Student: The target is the ascorbate-specific PTS system EIIA component from Bacillota. Its site is a patch of helices and loops, faced by a 67-residue minibinder.

The target sequence is MSDLIKKELIRIEDHANDWKDAIRIAAKSLLDNGYINEQYVEDMIKSVEDAGPYIVLAPNIAVPHARPNGNVDKMAISLTKLNEAVNFRNEEEDEDNWVRILFCLAAVDSSSHIVALQQLAVLLDSDEITDELINAKTEDEMLDIINKKLEEGNDD

The starting design is QRSSRRDRIAEALKALIKFEEAYKEVKEKGLSLDEFKEILKALAKQNPKFAKVLKRYASYLLKSVEQ

The two are predicted to dock like this:
Amino acid sequence: MSDLIKKELIRIEDHANDWKDAIRIAAKSLLDNGYINEQYVEDMIKSVEDAGPYIVLAPNIAVPHARPNGNVDKMAISLTKLNEAVNFRNEEEDEDNWVRILFCLAAVDSSSHIVALQQLAVLLDSDEITDELINAKTEDEMLDIINKKLEEGNDD
Amino acid sequence: QRSSRRDRIAEALKALIKFEEAYKEVKEKGLSLDEFKEILKALAKQNPKFAKVLKRYASYLLKSVEQ
Repeated sequence: MSDLIKKELIRIEDHANDWKDAIRIAAKSLLDNGYINEQYVEDMIKSVEDAGPYIVLAPNIAVPHARPNGNVDKMAISLTKLNEAVNFRNEEEDEDNWVRILFCLAAVDSSSHIVALQQLAVLLDSDEITDELINAKTEDEMLDIINKKLEEGNDD
Repeated sequence: QRSSRRDRIAEALKALIKFEEAYKEVKEKGLSLDEFKEILKALAKQNPKFAKVLKRYASYLLKSVEQ
């Protein structure tokens, strides 16, 4: 079984200048490794500009993604931790949405998109996983955390 | 009691997955926009804390379909 999130797609960064920069940071590993093109990054930013921060699913967790439109070469998920939280502010609701963990999804079609979300649901079905990822010091630690949780989910 | 972070994430992902499944059926099986809107209403009732987020996302997607 291949890893859900490959090591080269896991990055720890100190901060992002704003939420757009956070999306660009989260997409960088996918760009560098040939999973997406620049237009996909712009599509993700535009979706948040137009729809608001729908990608913030809960405190500390965002899942940047865009609709498939020929800008994804193959399915992948990147994982980015920001040592300093970034605000995906919802101006319409006057709400702050502080994010430290970003799972950026790249899917080639609607079916792959749903599968990626389902796999994240398995991974994040844990009381501890978000805090473990926030407290990790290295990308190798983050990879170990993810792989351990997926092994536990498969066994049950 | 207050919701745990795990519970909030699980509820949000479940709602988003059901939303994406419904949108896929609209695109592939030709469900009407009225039927899609009824599915959205049901999803919003199942996850009221996520309801505003799903409403905005649906509005964004519906604008894309109209073009």

How do they meet?

Tutor: Binder helix 1 lies against target L57, I114, L117 and L124, helix 3 reaches target Y54 and R67, and the opening loop sits near target D125. Every structure and outcome here comes from a computer prediction, with nothing measured at the bench. Substituted residues always belong to the binder, and the partners they touch belong to the target.

Student: The first candidate has E21→Q in helix 1, with K52→L and Y57→M in helix 3. E21 touches I114, K52 forms a salt bridge with E93, and Y57 rests against Y54. What happens?

Tutor: Computed binding goes down sharply, leaving no reliable pose. Losing a charge pair and an aromatic contact together may be responsible. The starting design remains the running best.

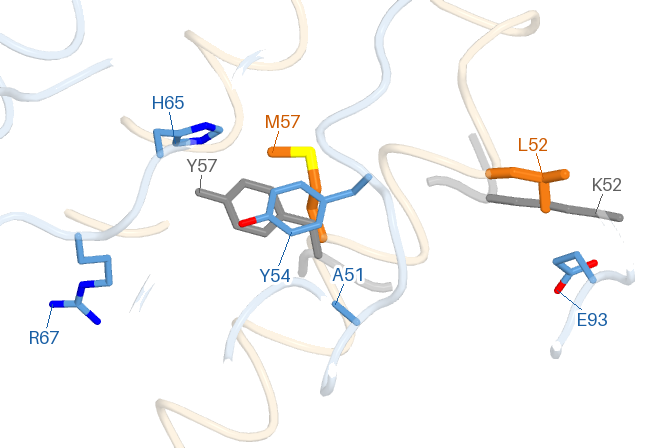
Binder Y57→M and K52→L near target Y54 and E93, with old side chains gray, new ones orange and target residues blue. In every panel, a dashed line is a polar contact in that particular model; some don't hold up in repeat predictions, and the text doesn't count them.

Student: What about L16→K, I17→E and K24→M in helix 1? L16 and I17 share L117, I17 also meets Q118, and K24 touches S110.

Tutor: This candidate ranks far lower, and its placement is uncertain. Putting charges beside the nonpolar target L117 is plausibly costly, since they must shed water to pack there.

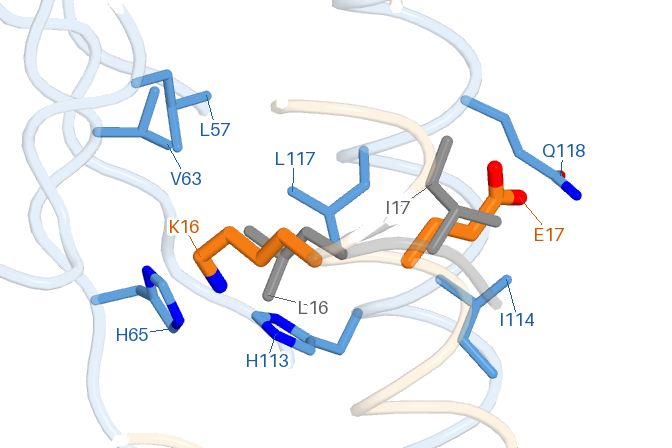
Binder I17→E and L16→K overlaid on the earlier pose, near target L117 and Q118.

Student: Next come R8→M, I17→L and K52→F. R8 touches P59, I17 meets L117 and Q118, and K52 pairs with E93.

Tutor: The candidate is predicted to bind much more weakly, with no dependable contacts to inspect. Leucine branches differently from isoleucine and may fit poorly, but two positive charges also disappear.

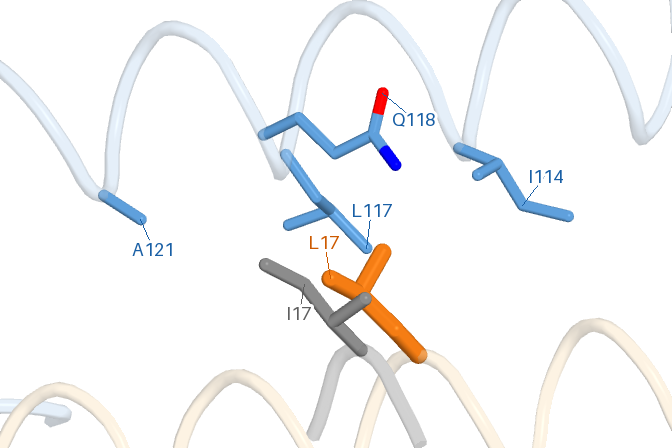
Binder I17→L near target L117, Q118 and A121.

Student: How do L13→H, K24→A and Y60→F fare? L13 sits among L57, A121 and L124, K24 meets S110, and Y60 in helix 3 touches S47, D50 and A51.

Tutor: They rank far lower, and no clear pose emerges. Polar histidine probably suits that greasy patch badly, though the lost lysine or tyrosine hydroxyl could also matter.

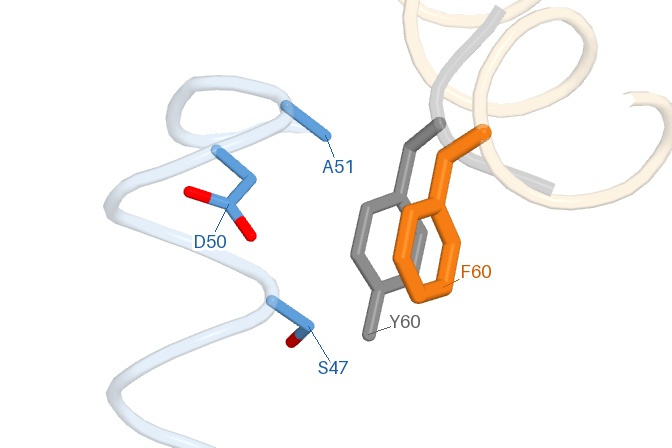
Binder Y60→F overlaid on the earlier pose, near target S47, D50 and A51.

Student: And R6→Y, E20→L and R56→Y? The old residues form salt bridges with D125, R67 and E92, respectively.

Tutor: Computed binding falls steeply, and the binder has no settled position. Removing charge pairs from the loop and both contacting helices is a likely cause, but their shares cannot be separated.

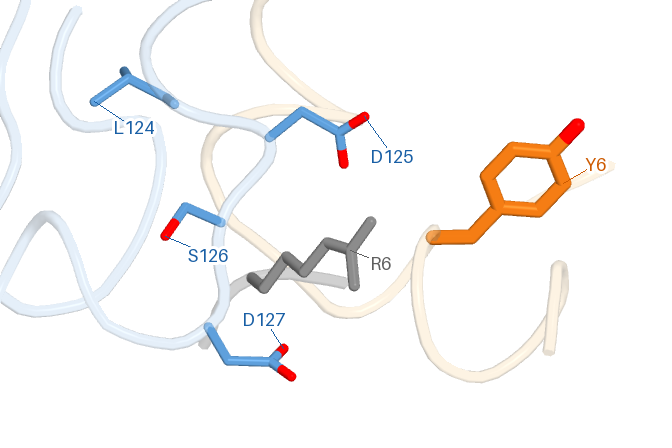
Binder R6→Y overlaid on the earlier pose, near target D125, S126 and D127.

Student: Take R5→G, R6→L and Y57→A. The loop arginines pair with D131 and D125, while Y57 leans on Y54.

Tutor: Predicted binding is much weaker, without a trustworthy pose. Alanine cannot fill the space of a ring, and the loop presumably loses attraction to the acidic target stretch.

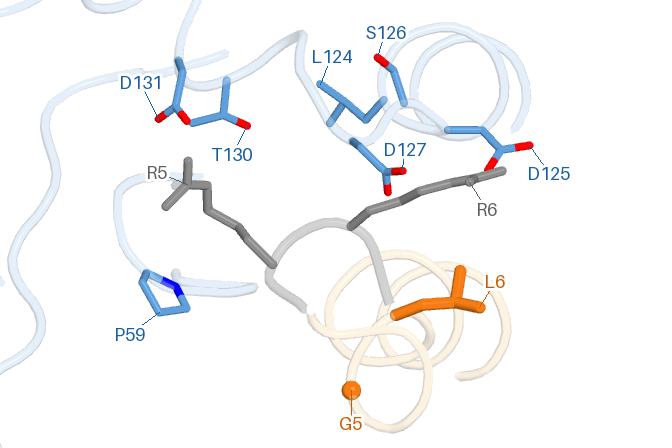
Binder R6→L and R5→G overlaid on the earlier pose, near target D125 and D131.

Student: What of D7→S in the loop, with K14→R and I17→V in helix 1? D7 and K14 have no consistent partners, and I17 touches L117 and Q118.

Tutor: Computed binding goes up sharply, and all three carry forward into the running best. S7 hydrogen-bonds to the backbone of L124 and lies against D125, S126 and D127. R14 forms a salt bridge with D125, while V17 keeps the old partners. Removing a negative charge beside target aspartates and adding a charge pair may both help, though no substitution is tested alone.

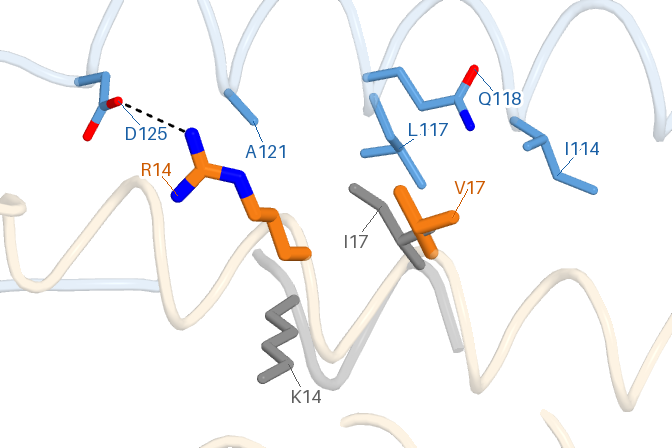
Binder I17→V and K14→R near target L117, Q118 and D125.

Student: On that background come R6→M, A12→V and E20→R. R6 grazes D125 and D127, and A12 grazes L57. E20 pairs with R67 and hydrogen-bonds to H113.

Tutor: This one ranks lower. M6 brushes D125 and V12 settles against L57, but R20, while touching H113 and I114, loses both polar links. Binder R14 also loses its salt bridge. A positive charge near target R67 is probably unfavorable.

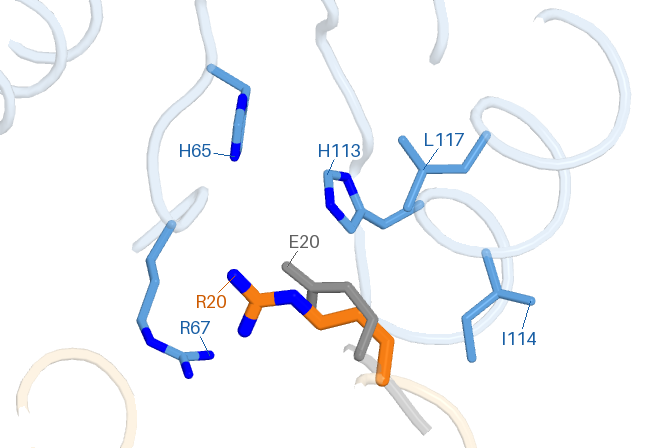
Binder E20→R near target R67, H113 and I114.

Student: Suppose helix 1 gets A10→E, E20→D and K24→R. A10 touches A121 and D125, E20 links to R67 and H113, and K24 meets S110 and S111.

Tutor: Computed binding drops a long way, and the pose is unresolved. Aspartate may be too short for glutamate's links, and binder E10 could repel target D125.

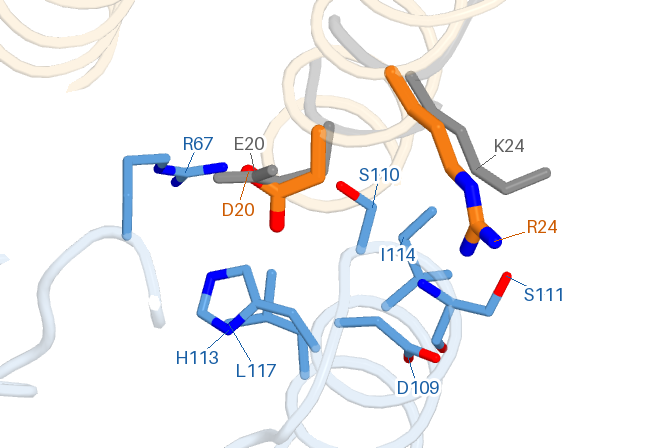
Binder E20→D and K24→R overlaid on the earlier pose, near target R67, S110 and H113.

Student: What follows from R5→A, K24→A and L61→R? R5 only brushes D127, K24 touches S110 and S111, and L61 in helix 3 skims R67.

Tutor: The candidate ranks far lower. Neither alanine holds a contact, and R61 only skims R67. The unchanged binder E20 loses its links to R67 and H113, suggesting that nearby substitutions can disturb this polar network.

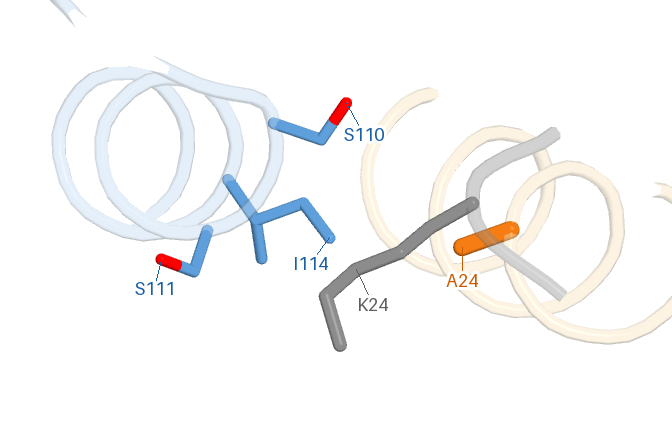
Binder K24→A near target S110, S111 and I114.

Student: Then there are S7→T, E21→D and L61→S. S7 bonds to the backbone of L124, E21 touches I114, and L61 grazes R67.

Tutor: They are predicted to bind much more weakly, with no reliable placement. Threonine keeps the hydroxyl, but its extra methyl might crowd the loop. Aspartate and serine also favor helices less than the residues they replace.

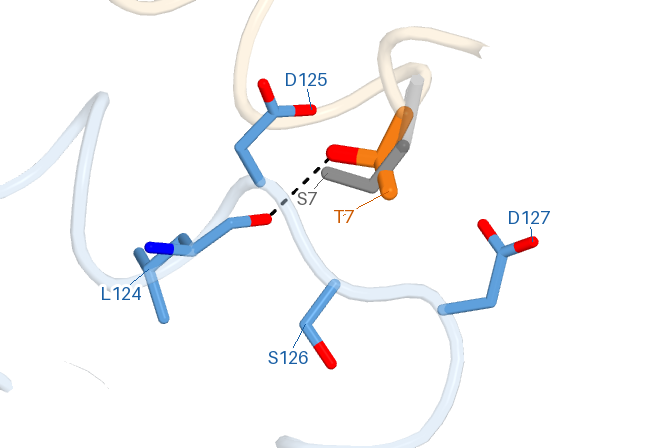
Binder S7→T near target L124, D125 and D127.

Student: How about L13→A, Y60→V and S64→F? L13 contacts L57, L120, A121 and L124. Y60 touches S47, Y54 and H65 and hydrogen-bonds to R67, which S64 also meets.

Tutor: Computed binding goes far down, and the arrangement is uncertain. Shrinking L13 and Y60 probably strips packing from both helices, while phenylalanine may crowd target R67.

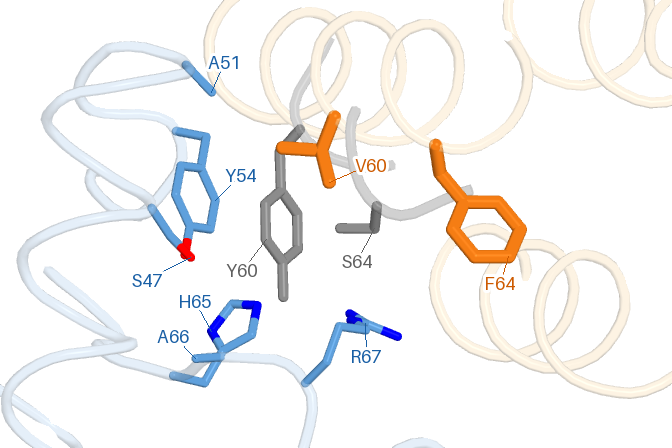
Binder Y60→V and S64→F overlaid on the earlier pose, near target Y54, H65 and R67.

Student: Consider R6→Y, A10→E and S64→G. R6 lightly touches D125 and D127, A10 meets A121 and D125, and S64 rests on R67.

Tutor: Predicted binding is weaker. Y6 makes only glancing contacts, G64 has no steady partner, and E10 keeps alanine's neighbors. The bridge from binder R14 to D125 disappears, perhaps because the new glutamate competes for that arginine.

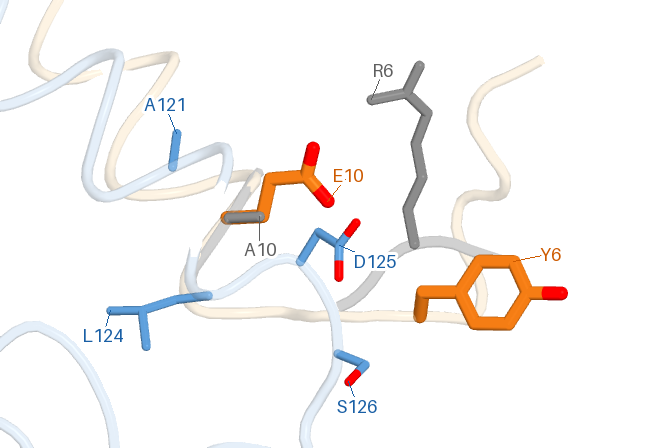
Binder A10→E and R6→Y near target A121, D125 and S126.

Student: What do R14→M, K24→P and Y57→I do? R14 pairs with D125, K24 meets S110 and S111, and Y57 touches Y54 and hydrogen-bonds to H65.

Tutor: They rank much lower, yielding no credible pose. Proline may distort helix 1, and neither methionine nor isoleucine can reproduce the old polar links.

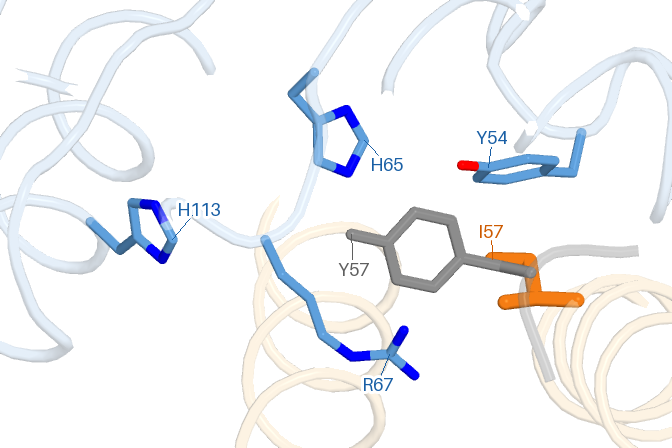
Binder Y57→I near target Y54 and H65.

Student: And R2→P, I9→V and A10→S? R2 in the loop has no regular partner. In helix 1, I9 touches A58, I61 and L124, and A10 meets A121 and D125.

Tutor: This candidate is predicted to bind more tightly and becomes the running best. P2 makes no steady contact, V9 keeps isoleucine's partners, and S10 hydrogen-bonds to the backbone of A121. Binder S7 gains a backbone-to-backbone bond with D125. Those added bonds plausibly explain the gain, although the credit belongs to the set.

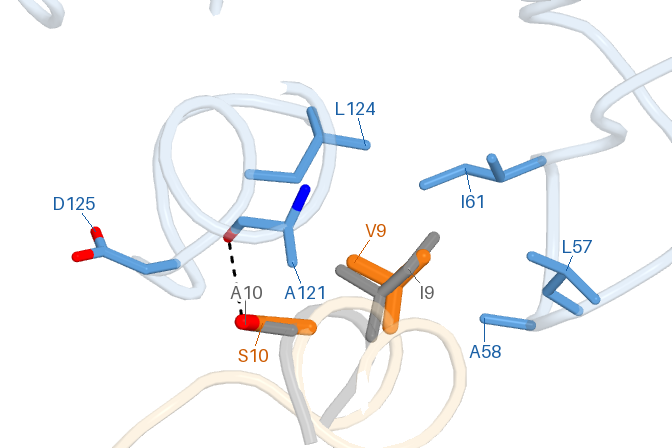
Binder I9→V and A10→S near target I61, A121 and L124.

Student: From there, what about E20→Q, K24→R and R56→W? E20 links to R67 and H113, and K24 touches S110. R56 lies against P53 and Y54 and pairs with E95.

Tutor: Computed binding goes down heavily. R24 gains a hydrogen bond to S111, but Q20 keeps only I114 and W56 only Y54. Binder Y60 also loses a hydrogen bond to R67. The missing salt bridges at positions 20 and 56 likely outweigh the gains.

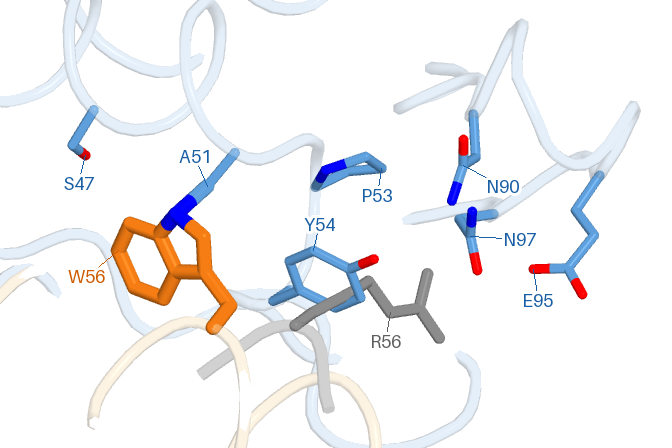
Binder R56→W near target P53, Y54 and E95.

Student: Next are L13→F, V17→Y and Y57→Q. L13 meets L57, L120 and A121, V17 meets L117 and Q118, and Y57 engages Y54 and H65.

Tutor: The result ranks far lower, with no convincing pose. Rings may be too bulky where helix 1 meets the target, while glutamine gives up aromatic packing in helix 3.

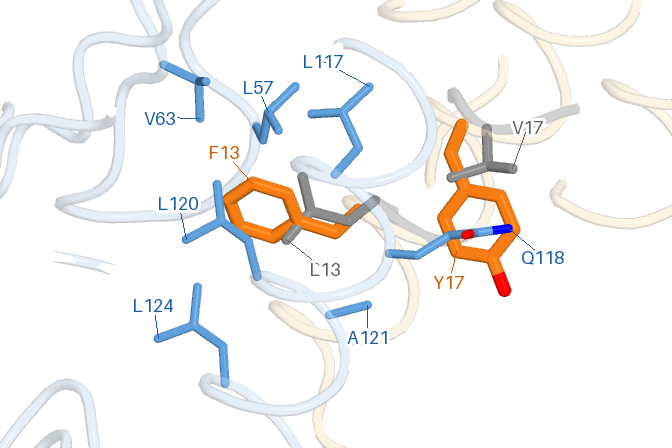
Binder L13→F and V17→Y near target L57, L117 and L120.

Student: How do R8→I, K55→E and R56→K compare? R8 grazes D127, K55 grazes E93, and R56 contacts P53, Y54 and E95.

Tutor: Predicted binding is much weaker. I8 touches A58, E55 has no lasting contact, and K56 shifts to A51 and a salt bridge with E92. Binder K52 switches from E95 to E93, and E20 loses its bond to H113. Keeping a positive charge at 56 apparently does not suffice here, and E55 may be repelled by the acidic target stretch.

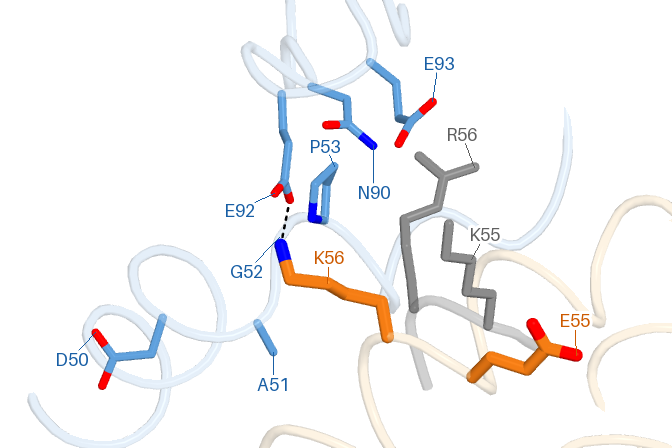
Binder R56→K and K55→E near target A51, E92 and E93.

Student: What happens with R5→K, V53→W and S59→D? R5 brushes D125. In helix 3, V53 rests on L57 and S59 skims A51.

Tutor: Computed binding falls sharply. K5 still brushes D125, W53 keeps L57 and adds a hydrogen bond to the backbone of V56, and D59 has no stable partner. Binder R56 loses P53. These modest contact changes do not explain so large a drop.

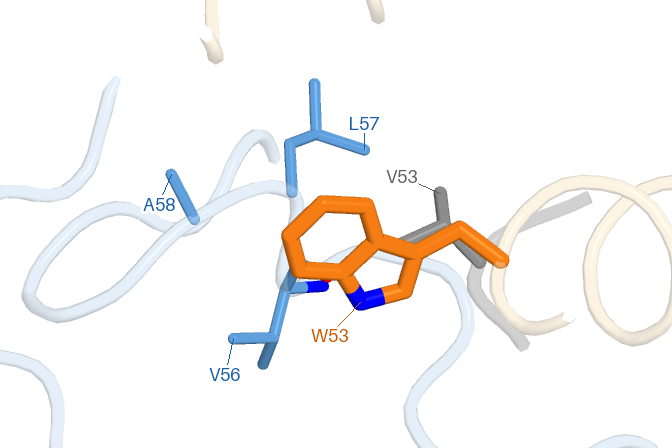
Binder V53→W near target V56, L57 and A58.

Student: Which design is best overall?

Tutor: The one combining D7→S, K14→R and I17→V with R2→P, I9→V and A10→S. It ranks far higher than the start, and its interface is predicted with confidence.

Its sequence is QPSSRRSRVSEALRALVKFEEAYKEVKEKGLSLDEFKEILKALAKQNPKFAKVLKRYASYLLKSVEQ

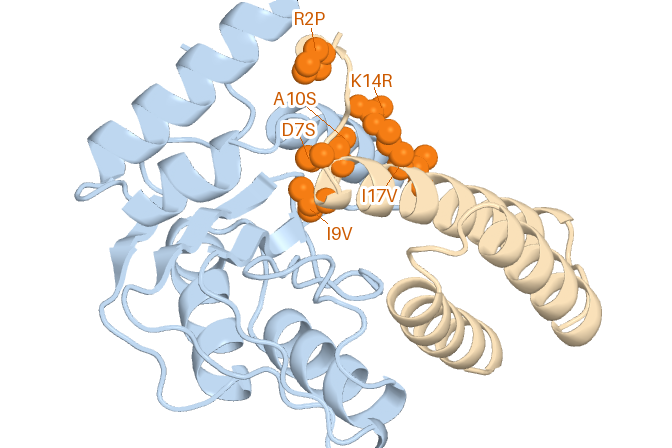
The whole final complex, with the target pale blue, the binder pale orange and side chains that differ from the start as orange spheres.

Student: So what does this target want from a binder?

Tutor: The predictions favor small polar residues at binder positions 7 and 10, bonding to the target backbone around A121, L124 and D125, with arginine nearby at 14. They favor moderate aliphatic side chains at 9, 13, 16 and 17, covering the nonpolar surface around L57, L117 and L124. Glutamate at 20 reaches R67 and H113. In helix 3, tyrosines at 57 and 60 combine packing with hydrogen bonds around Y54, H65 and R67, while K52 and R56 pair with E95.

The predictions argue against charges or bulky rings on the aliphatic face of helix 1, acidic residues facing target D125, and replacing binder E20, R56 or either of those tyrosines. Because the substitutions come in groups, each single-position preference remains an inference.